Client: The target is tRNA-specific adenosine deaminase from Enterobacterales: MNNDIYWMKYTLKIAMLAKNSGEIPVGAVIIKNNKIISYGYNNSIKKNDPTAHAEIIALRKAGKYLKNYRLLNTTMYVTLEPCLMCFGAIVISRISRLVFGTYNKKYNKKYNKIGMFINLLKIYNINHKLKVRPGILIKESKNIIKNFFSVKRKKK

The starting antibody Fv, numbered sequentially along each chain, is: VH: QVQLVQSGAEVKKPGASVKVSCKVSGYTSTTNELHWVRQAPGKGLEWMGGFQAYSEKYIYAQKFQGRVTMTEDTSTDTAYMELSSLRSEDTAVYYCATIDLEKLLLNALDPWGQGTLVTVSS VL: QSVVTQPPSVSAAPGQKVTISCSGSSSDFDAYLVSWYQQLPGTAPKLLIYDNDKRPSGIPDRFSGSKSGTSATLGITGLQTGDEADYYCGTLDADTNEWVFGGGTKLTVL

Consultant: All structures and binding changes here are computed predictions, unconfirmed by measurement.

Client: Does VH T31N + VH L106R reduce the binder's hold on the target?

Consultant: Yes, the predicted hold is greatly reduced. In the parent sequence, VH Thr31 rests against target Met16 and Asn20, while VH Leu106 nestles among target Tyr10, Lys13 and Ile14. The candidate has no reliable bound structure. Arginine may suit that largely nonpolar patch beside a lysine poorly, but either edit could be responsible.

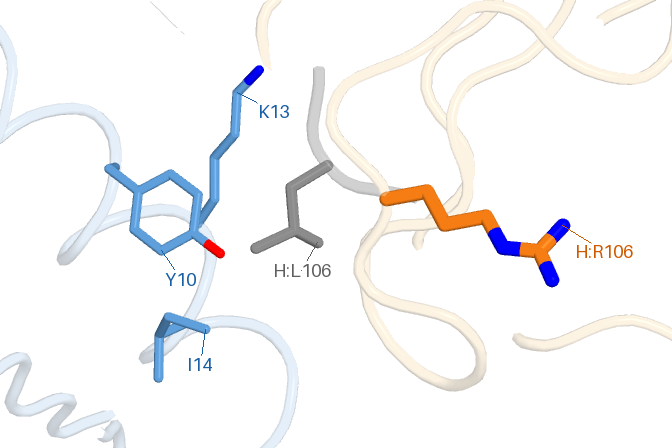
VH L106R is overlaid on the parent pose, with the old side chain gray, the new one orange, and target Tyr10, Lys13 and Ile14 blue. Each close-up shows one of several predicted models, with close polar atoms joined by dashes; the text counts only contacts that most of the models share.

Client: True or false: VL A31T binds less tightly than the parent sequence.

Consultant: True, predicted binding is far weaker. VL Ala31 lies against target Asn3 and Trp7, and with threonine no convincing complex emerges. The branched side chain may be hard to accommodate in this setting.

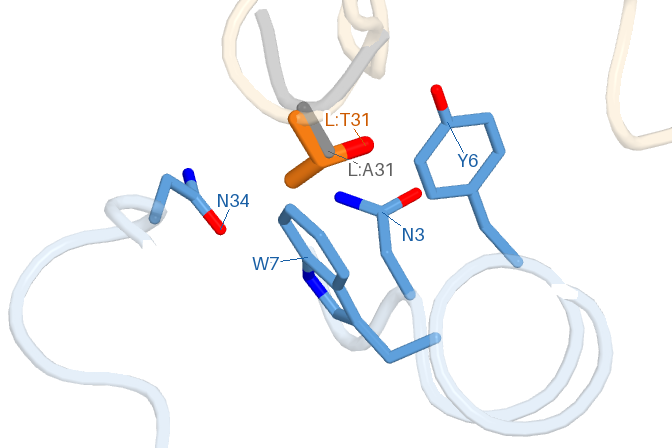
VL A31T is overlaid on the parent pose near target Asn3, Tyr6 and Trp7.

Client: Imagine changing only VH Y54H. How would affinity compare?

Consultant: Predicted affinity is much lower. VH Tyr54 spans target Leu12, Lys13, Met16 and Glu140, whereas the histidine candidate cannot be placed with confidence. A smaller, more polar ring probably covers that surface less well.

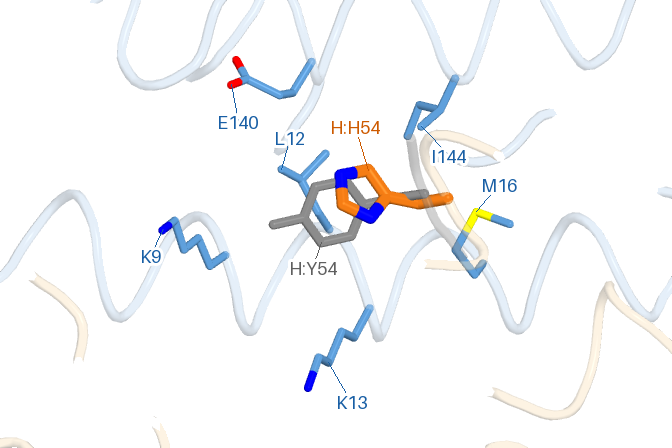
VH Y54H is overlaid on the parent pose near target Leu12, Lys13, Met16 and Glu140.

Client: Does VH A53V + VL A31T loosen the hold?

Consultant: No, the modelled hold becomes firmer, and this becomes the parent sequence. VH Val53 presses against target Met16, which alanine only grazes. VL Thr31 keeps alanine's contacts, adds target Tyr6 and hydrogen-bonds to target Asn3. VH Leu101 also reaches target Leu17. Since VL A31T fares badly alone, valine's extra nonpolar bulk appears to steady an arrangement that accommodates threonine.

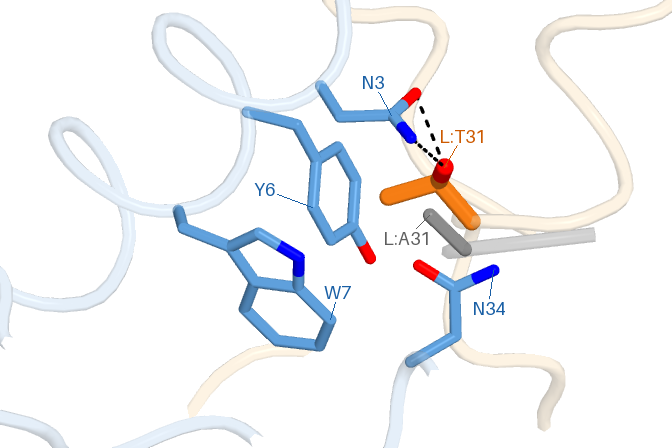
VL A31T is shown with target Asn3, Tyr6 and Trp7.

Client: True or false: VH E33D + VH N107R weakens binding.

Consultant: True, predicted binding falls sharply. In the parent sequence, VH Glu33 forms a salt bridge with target Lys13, and VH Asn107 skims target Tyr6, Tyr10 and Lys13. The candidate yields no trustworthy structure. Shortening the acid or adding positive charge near that lysine could each hurt.

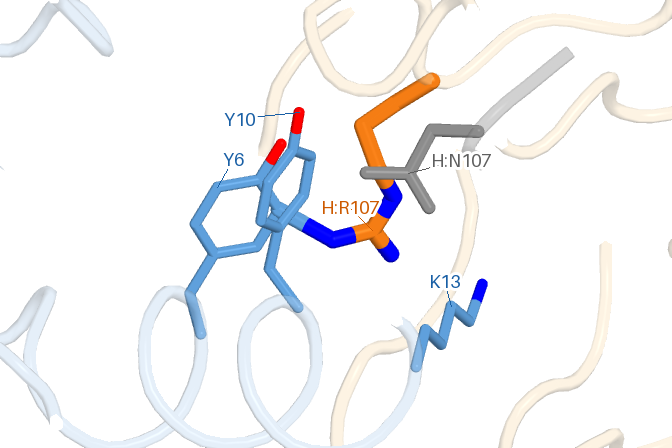
VH N107R is shown with target Tyr6, Tyr10 and Lys13.

Client: How would affinity compare with VH E102K alone?

Consultant: Computed affinity is roughly unchanged, and the parent sequence stays. VH Glu102 hydrogen-bonds to target Asn20, while lysine merely brushes target Leu17 and Asn20. That bond seems dispensable.

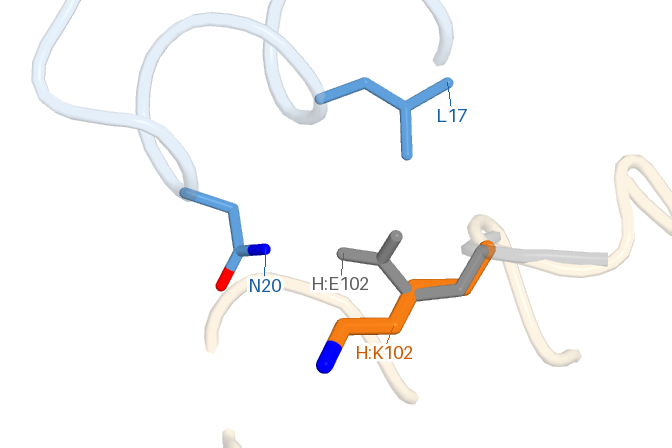
VH E102K is shown with target Leu17 and Asn20.

Client: Does VL D28R + VL T31M reduce the hold?

Consultant: Yes, the predicted hold is reduced. VL Met31 still meets target Asn3 and Tyr6 but lacks threonine's hydrogen bond to Asn3 and contact with Trp7. VL position 28 stays peripheral. Elsewhere, VL Asp30 loses its hydrogen bond to target Asn34, while VH Thr30 gains one to target Asn20. The lost contacts may explain the decline, though neither edit is isolated.

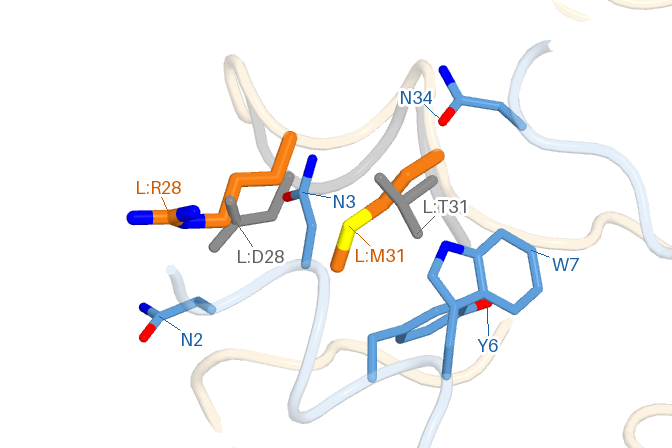
VL D28R + VL T31M is shown with target Asn2, Asn3, Tyr6 and Trp7.

Client: True or false: VH E102G + VL T31P binds less tightly.

Consultant: False; modelled binding is roughly equal, and neither edit is kept. Glycine gives up the hydrogen bond to target Asn20. Proline loses threonine's contacts with target Asn3 and Trp7 and only grazes Tyr6. The contacts do not explain why this costs so little.

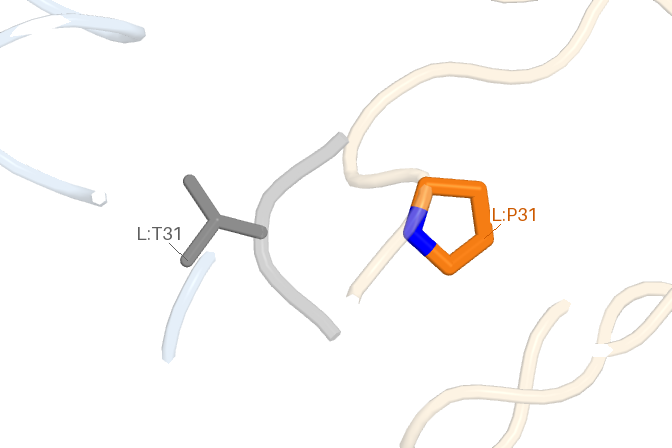
VL T31P is shown with the parent binder overlaid on the candidate's pose.

Client: Suppose the only edit is VH N107F. How would affinity compare?

Consultant: Predicted affinity is higher, making this the parent sequence. Where asparagine scarcely reaches the target, phenylalanine settles against target Tyr6, Lys9, Tyr10 and Lys13. Its ring plausibly fills space along the helix, between the tyrosine rings and the lysines' hydrocarbon stems.

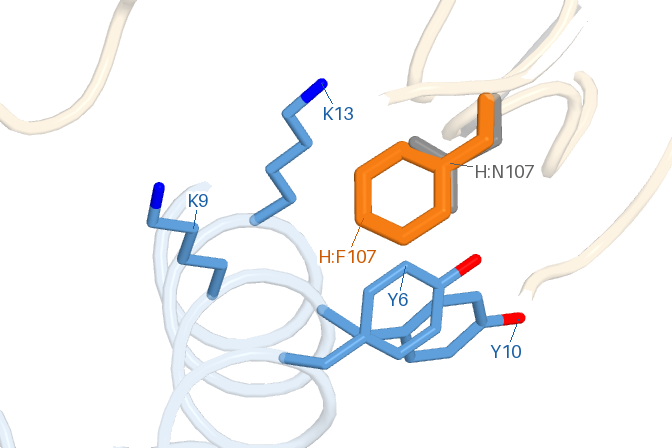
VH N107F is shown with target Tyr6, Lys9, Tyr10 and Lys13.

Client: Does VL D30Q weaken the hold?

Consultant: No, the expected hold is about the same, and the edit is set aside. Both side chains only skim target Asn34, so the negative charge seems to matter little.

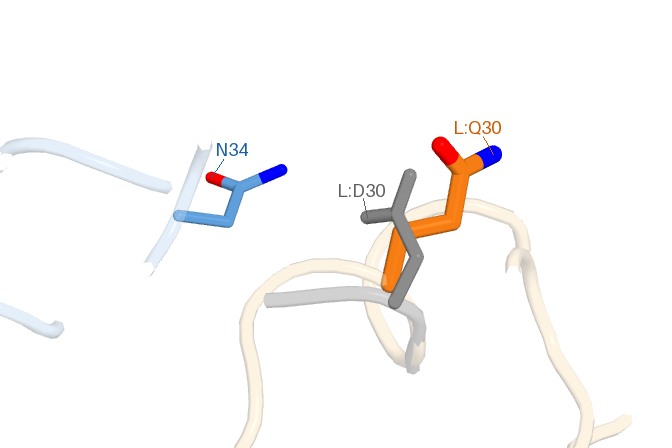
VL D30Q is shown with target Asn34.

Client: True or false: VH E56Q + VH F107Y binds less tightly.

Consultant: False; predicted binding is comparable, so the parent sequence stands. Glutamine forfeits VH Glu56's salt bridge to target Lys19. VH Tyr107 lies against target Tyr6 and Tyr10 and hydrogen-bonds to their backbone, but lacks phenylalanine's packing against the lysines. VL Leu33 also loses its packing against target Tyr6. Gains and losses may cancel.

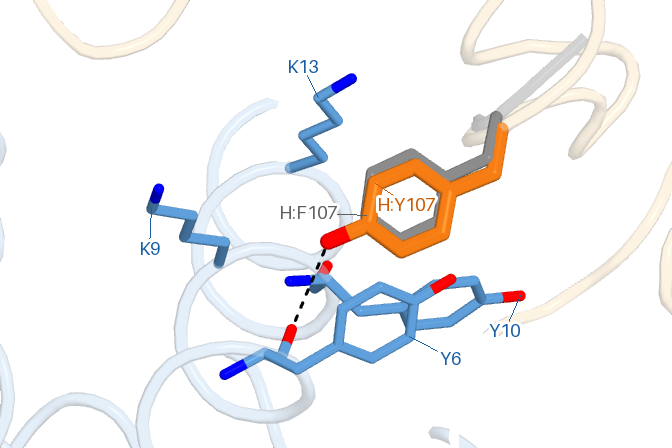
VH F107Y is shown with target Tyr6, Lys9, Tyr10 and Lys13.

Client: Imagine VH Y54I + VH E56Q. What happens to affinity?

Consultant: Computed affinity is lower. VH Ile54 retains target Leu12, Lys13 and Glu140 and adds Lys9, but loses Met16. VH Gln56 trades the salt bridge for a glancing contact with target Met16. The previous candidate tolerates that glutamine, which casts suspicion on losing the ring without proving it responsible.

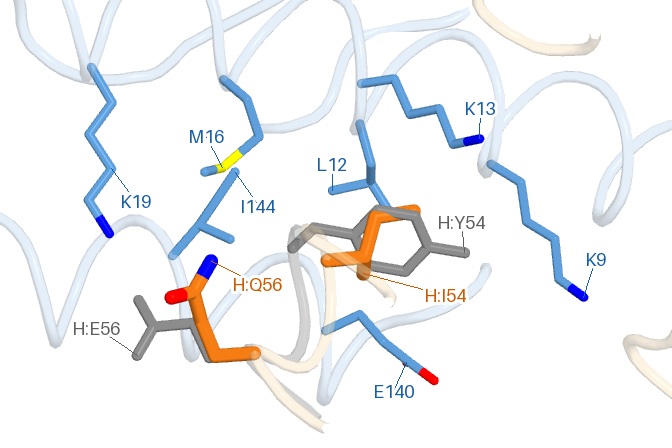
VH Y54I + VH E56Q is shown with target Lys9, Leu12, Met16 and Lys19.

Client: Does VH E33D alone reduce the hold?

Consultant: Yes, the predicted hold drops steeply. Glutamate pairs with target Lys13, while aspartate leaves no dependable bound arrangement. The charge is identical, so being one carbon shorter probably puts the salt bridge out of reach.

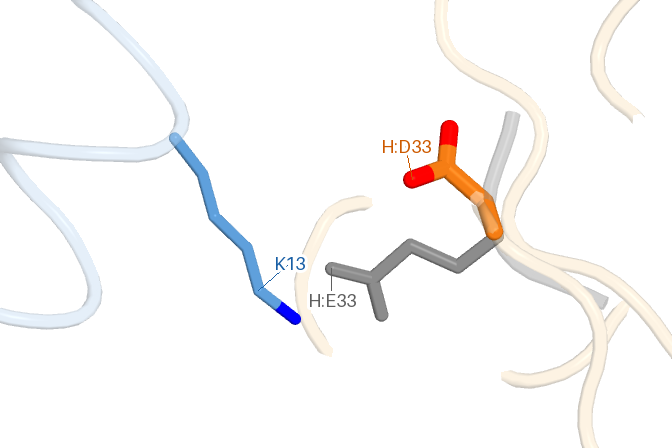
VH E33D is overlaid on the parent pose beside target Lys13.

Client: True or false: VH V53P weakens binding.

Consultant: True, modelled binding is far weaker. Valine sits against target Met16, and the proline candidate has no credible placement. Proline restricts the backbone and removes an amide hydrogen, so it may distort the CDR-H2 loop that also carries VH Tyr54.

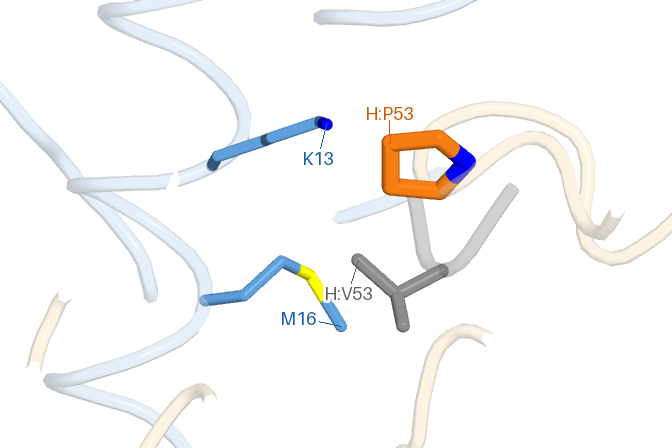
VH V53P is overlaid on the parent pose near target Lys13 and Met16.

Client: How would affinity compare with VH Y54M + VL Y32K?

Consultant: Predicted affinity is much lower. Of tyrosine's four target partners, VH Met54 keeps only Leu12. VL Lys32 still meets target Tyr6. Elsewhere, VL Thr31 exchanges target Trp7 for Asn34, VL Leu33 loses packing against target Tyr6, and VL Asp95 loses a hydrogen bond to target Asn2, although VH Leu101 gains target Met16. Removing two aromatic rings may unsettle the fit, but their shares cannot be separated.

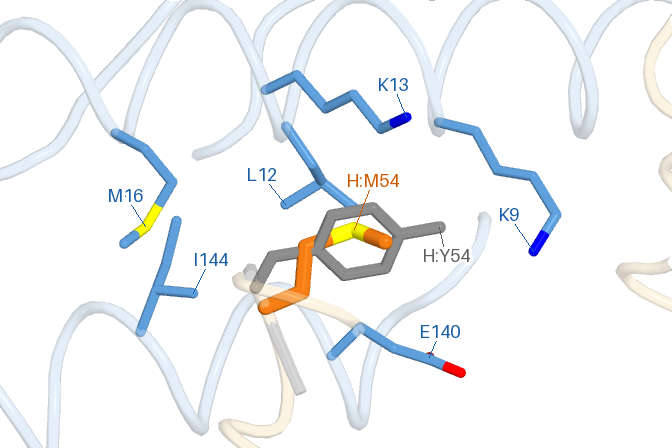
VH Y54M is shown with target Leu12, Lys13, Met16 and Glu140.

Client: Does VL D30E + VL L92Y loosen the hold?

Consultant: No, the predicted hold becomes firmer, and both edits are kept. VL Leu92 hardly reaches target Tyr6, whereas tyrosine lies against target Lys9 and hydrogen-bonds to it. VL Glu30, like aspartate, only brushes target Asn34. A ring and hydroxyl suit lysine's stem and charged tip, making tyrosine the likelier contributor, though no candidate isolates it.

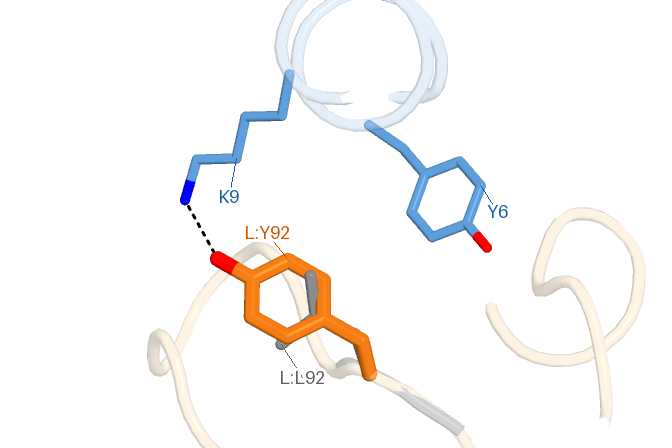
VL L92Y is shown with target Tyr6 and Lys9.

Client: Which design is best overall?

Consultant: It carries VH A53V + VH N107F + VL D30E + VL A31T + VL L92Y and is predicted, with a confident interface, to bind far better than the start: VH: QVQLVQSGAEVKKPGASVKVSCKVSGYTSTTNELHWVRQAPGKGLEWMGGFQVYSEKYIYAQKFQGRVTMTEDTSTDTAYMELSSLRSEDTAVYYCATIDLEKLLLFALDPWGQGTLVTVSS VL: QSVVTQPPSVSAAPGQKVTISCSGSSSDFETYLVSWYQQLPGTAPKLLIYDNDKRPSGIPDRFSGSKSGTSATLGITGLQTGDEADYYCGTYDADTNEWVFGGGTKLTVL

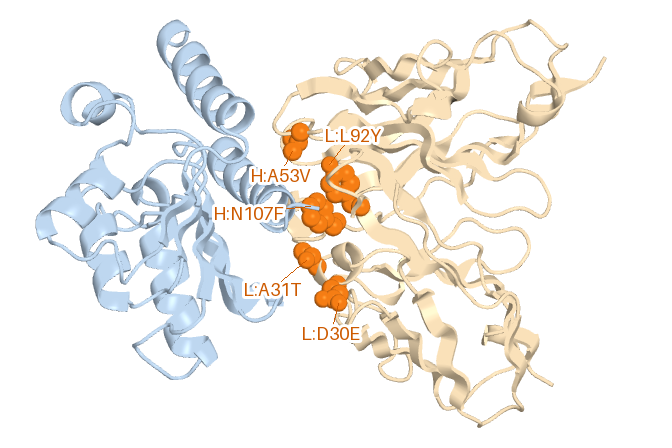
The final complex shows the target in pale blue and the binder in pale orange, with side chains that differ from the start as orange spheres.

Client: What does this target want from a binder?

Consultant: The predictions favor broad nonpolar coverage of the target's helical stretch from Tyr6 to Asn20. That means valine at VH 53 against target Met16, tyrosine at VH 54 across target Leu12 to Met16, leucine at VH 106 beside target Ile14, and an aromatic ring at VH 107 against target Tyr6 and Tyr10.

They also favor polar partners that reach the target's lysines: VH Glu33 for Lys13 and probably VL Tyr92 for Lys9. VL Thr31 suits target Asn3 when VH Val53 accompanies it. VH 102 and VL 30 tolerate the replacements tried.

They disfavor shortening VH Glu33, placing proline at VH 53 and replacing VH Tyr54. Arginine at VH 106 or 107 also looks risky, although each appears only alongside another edit.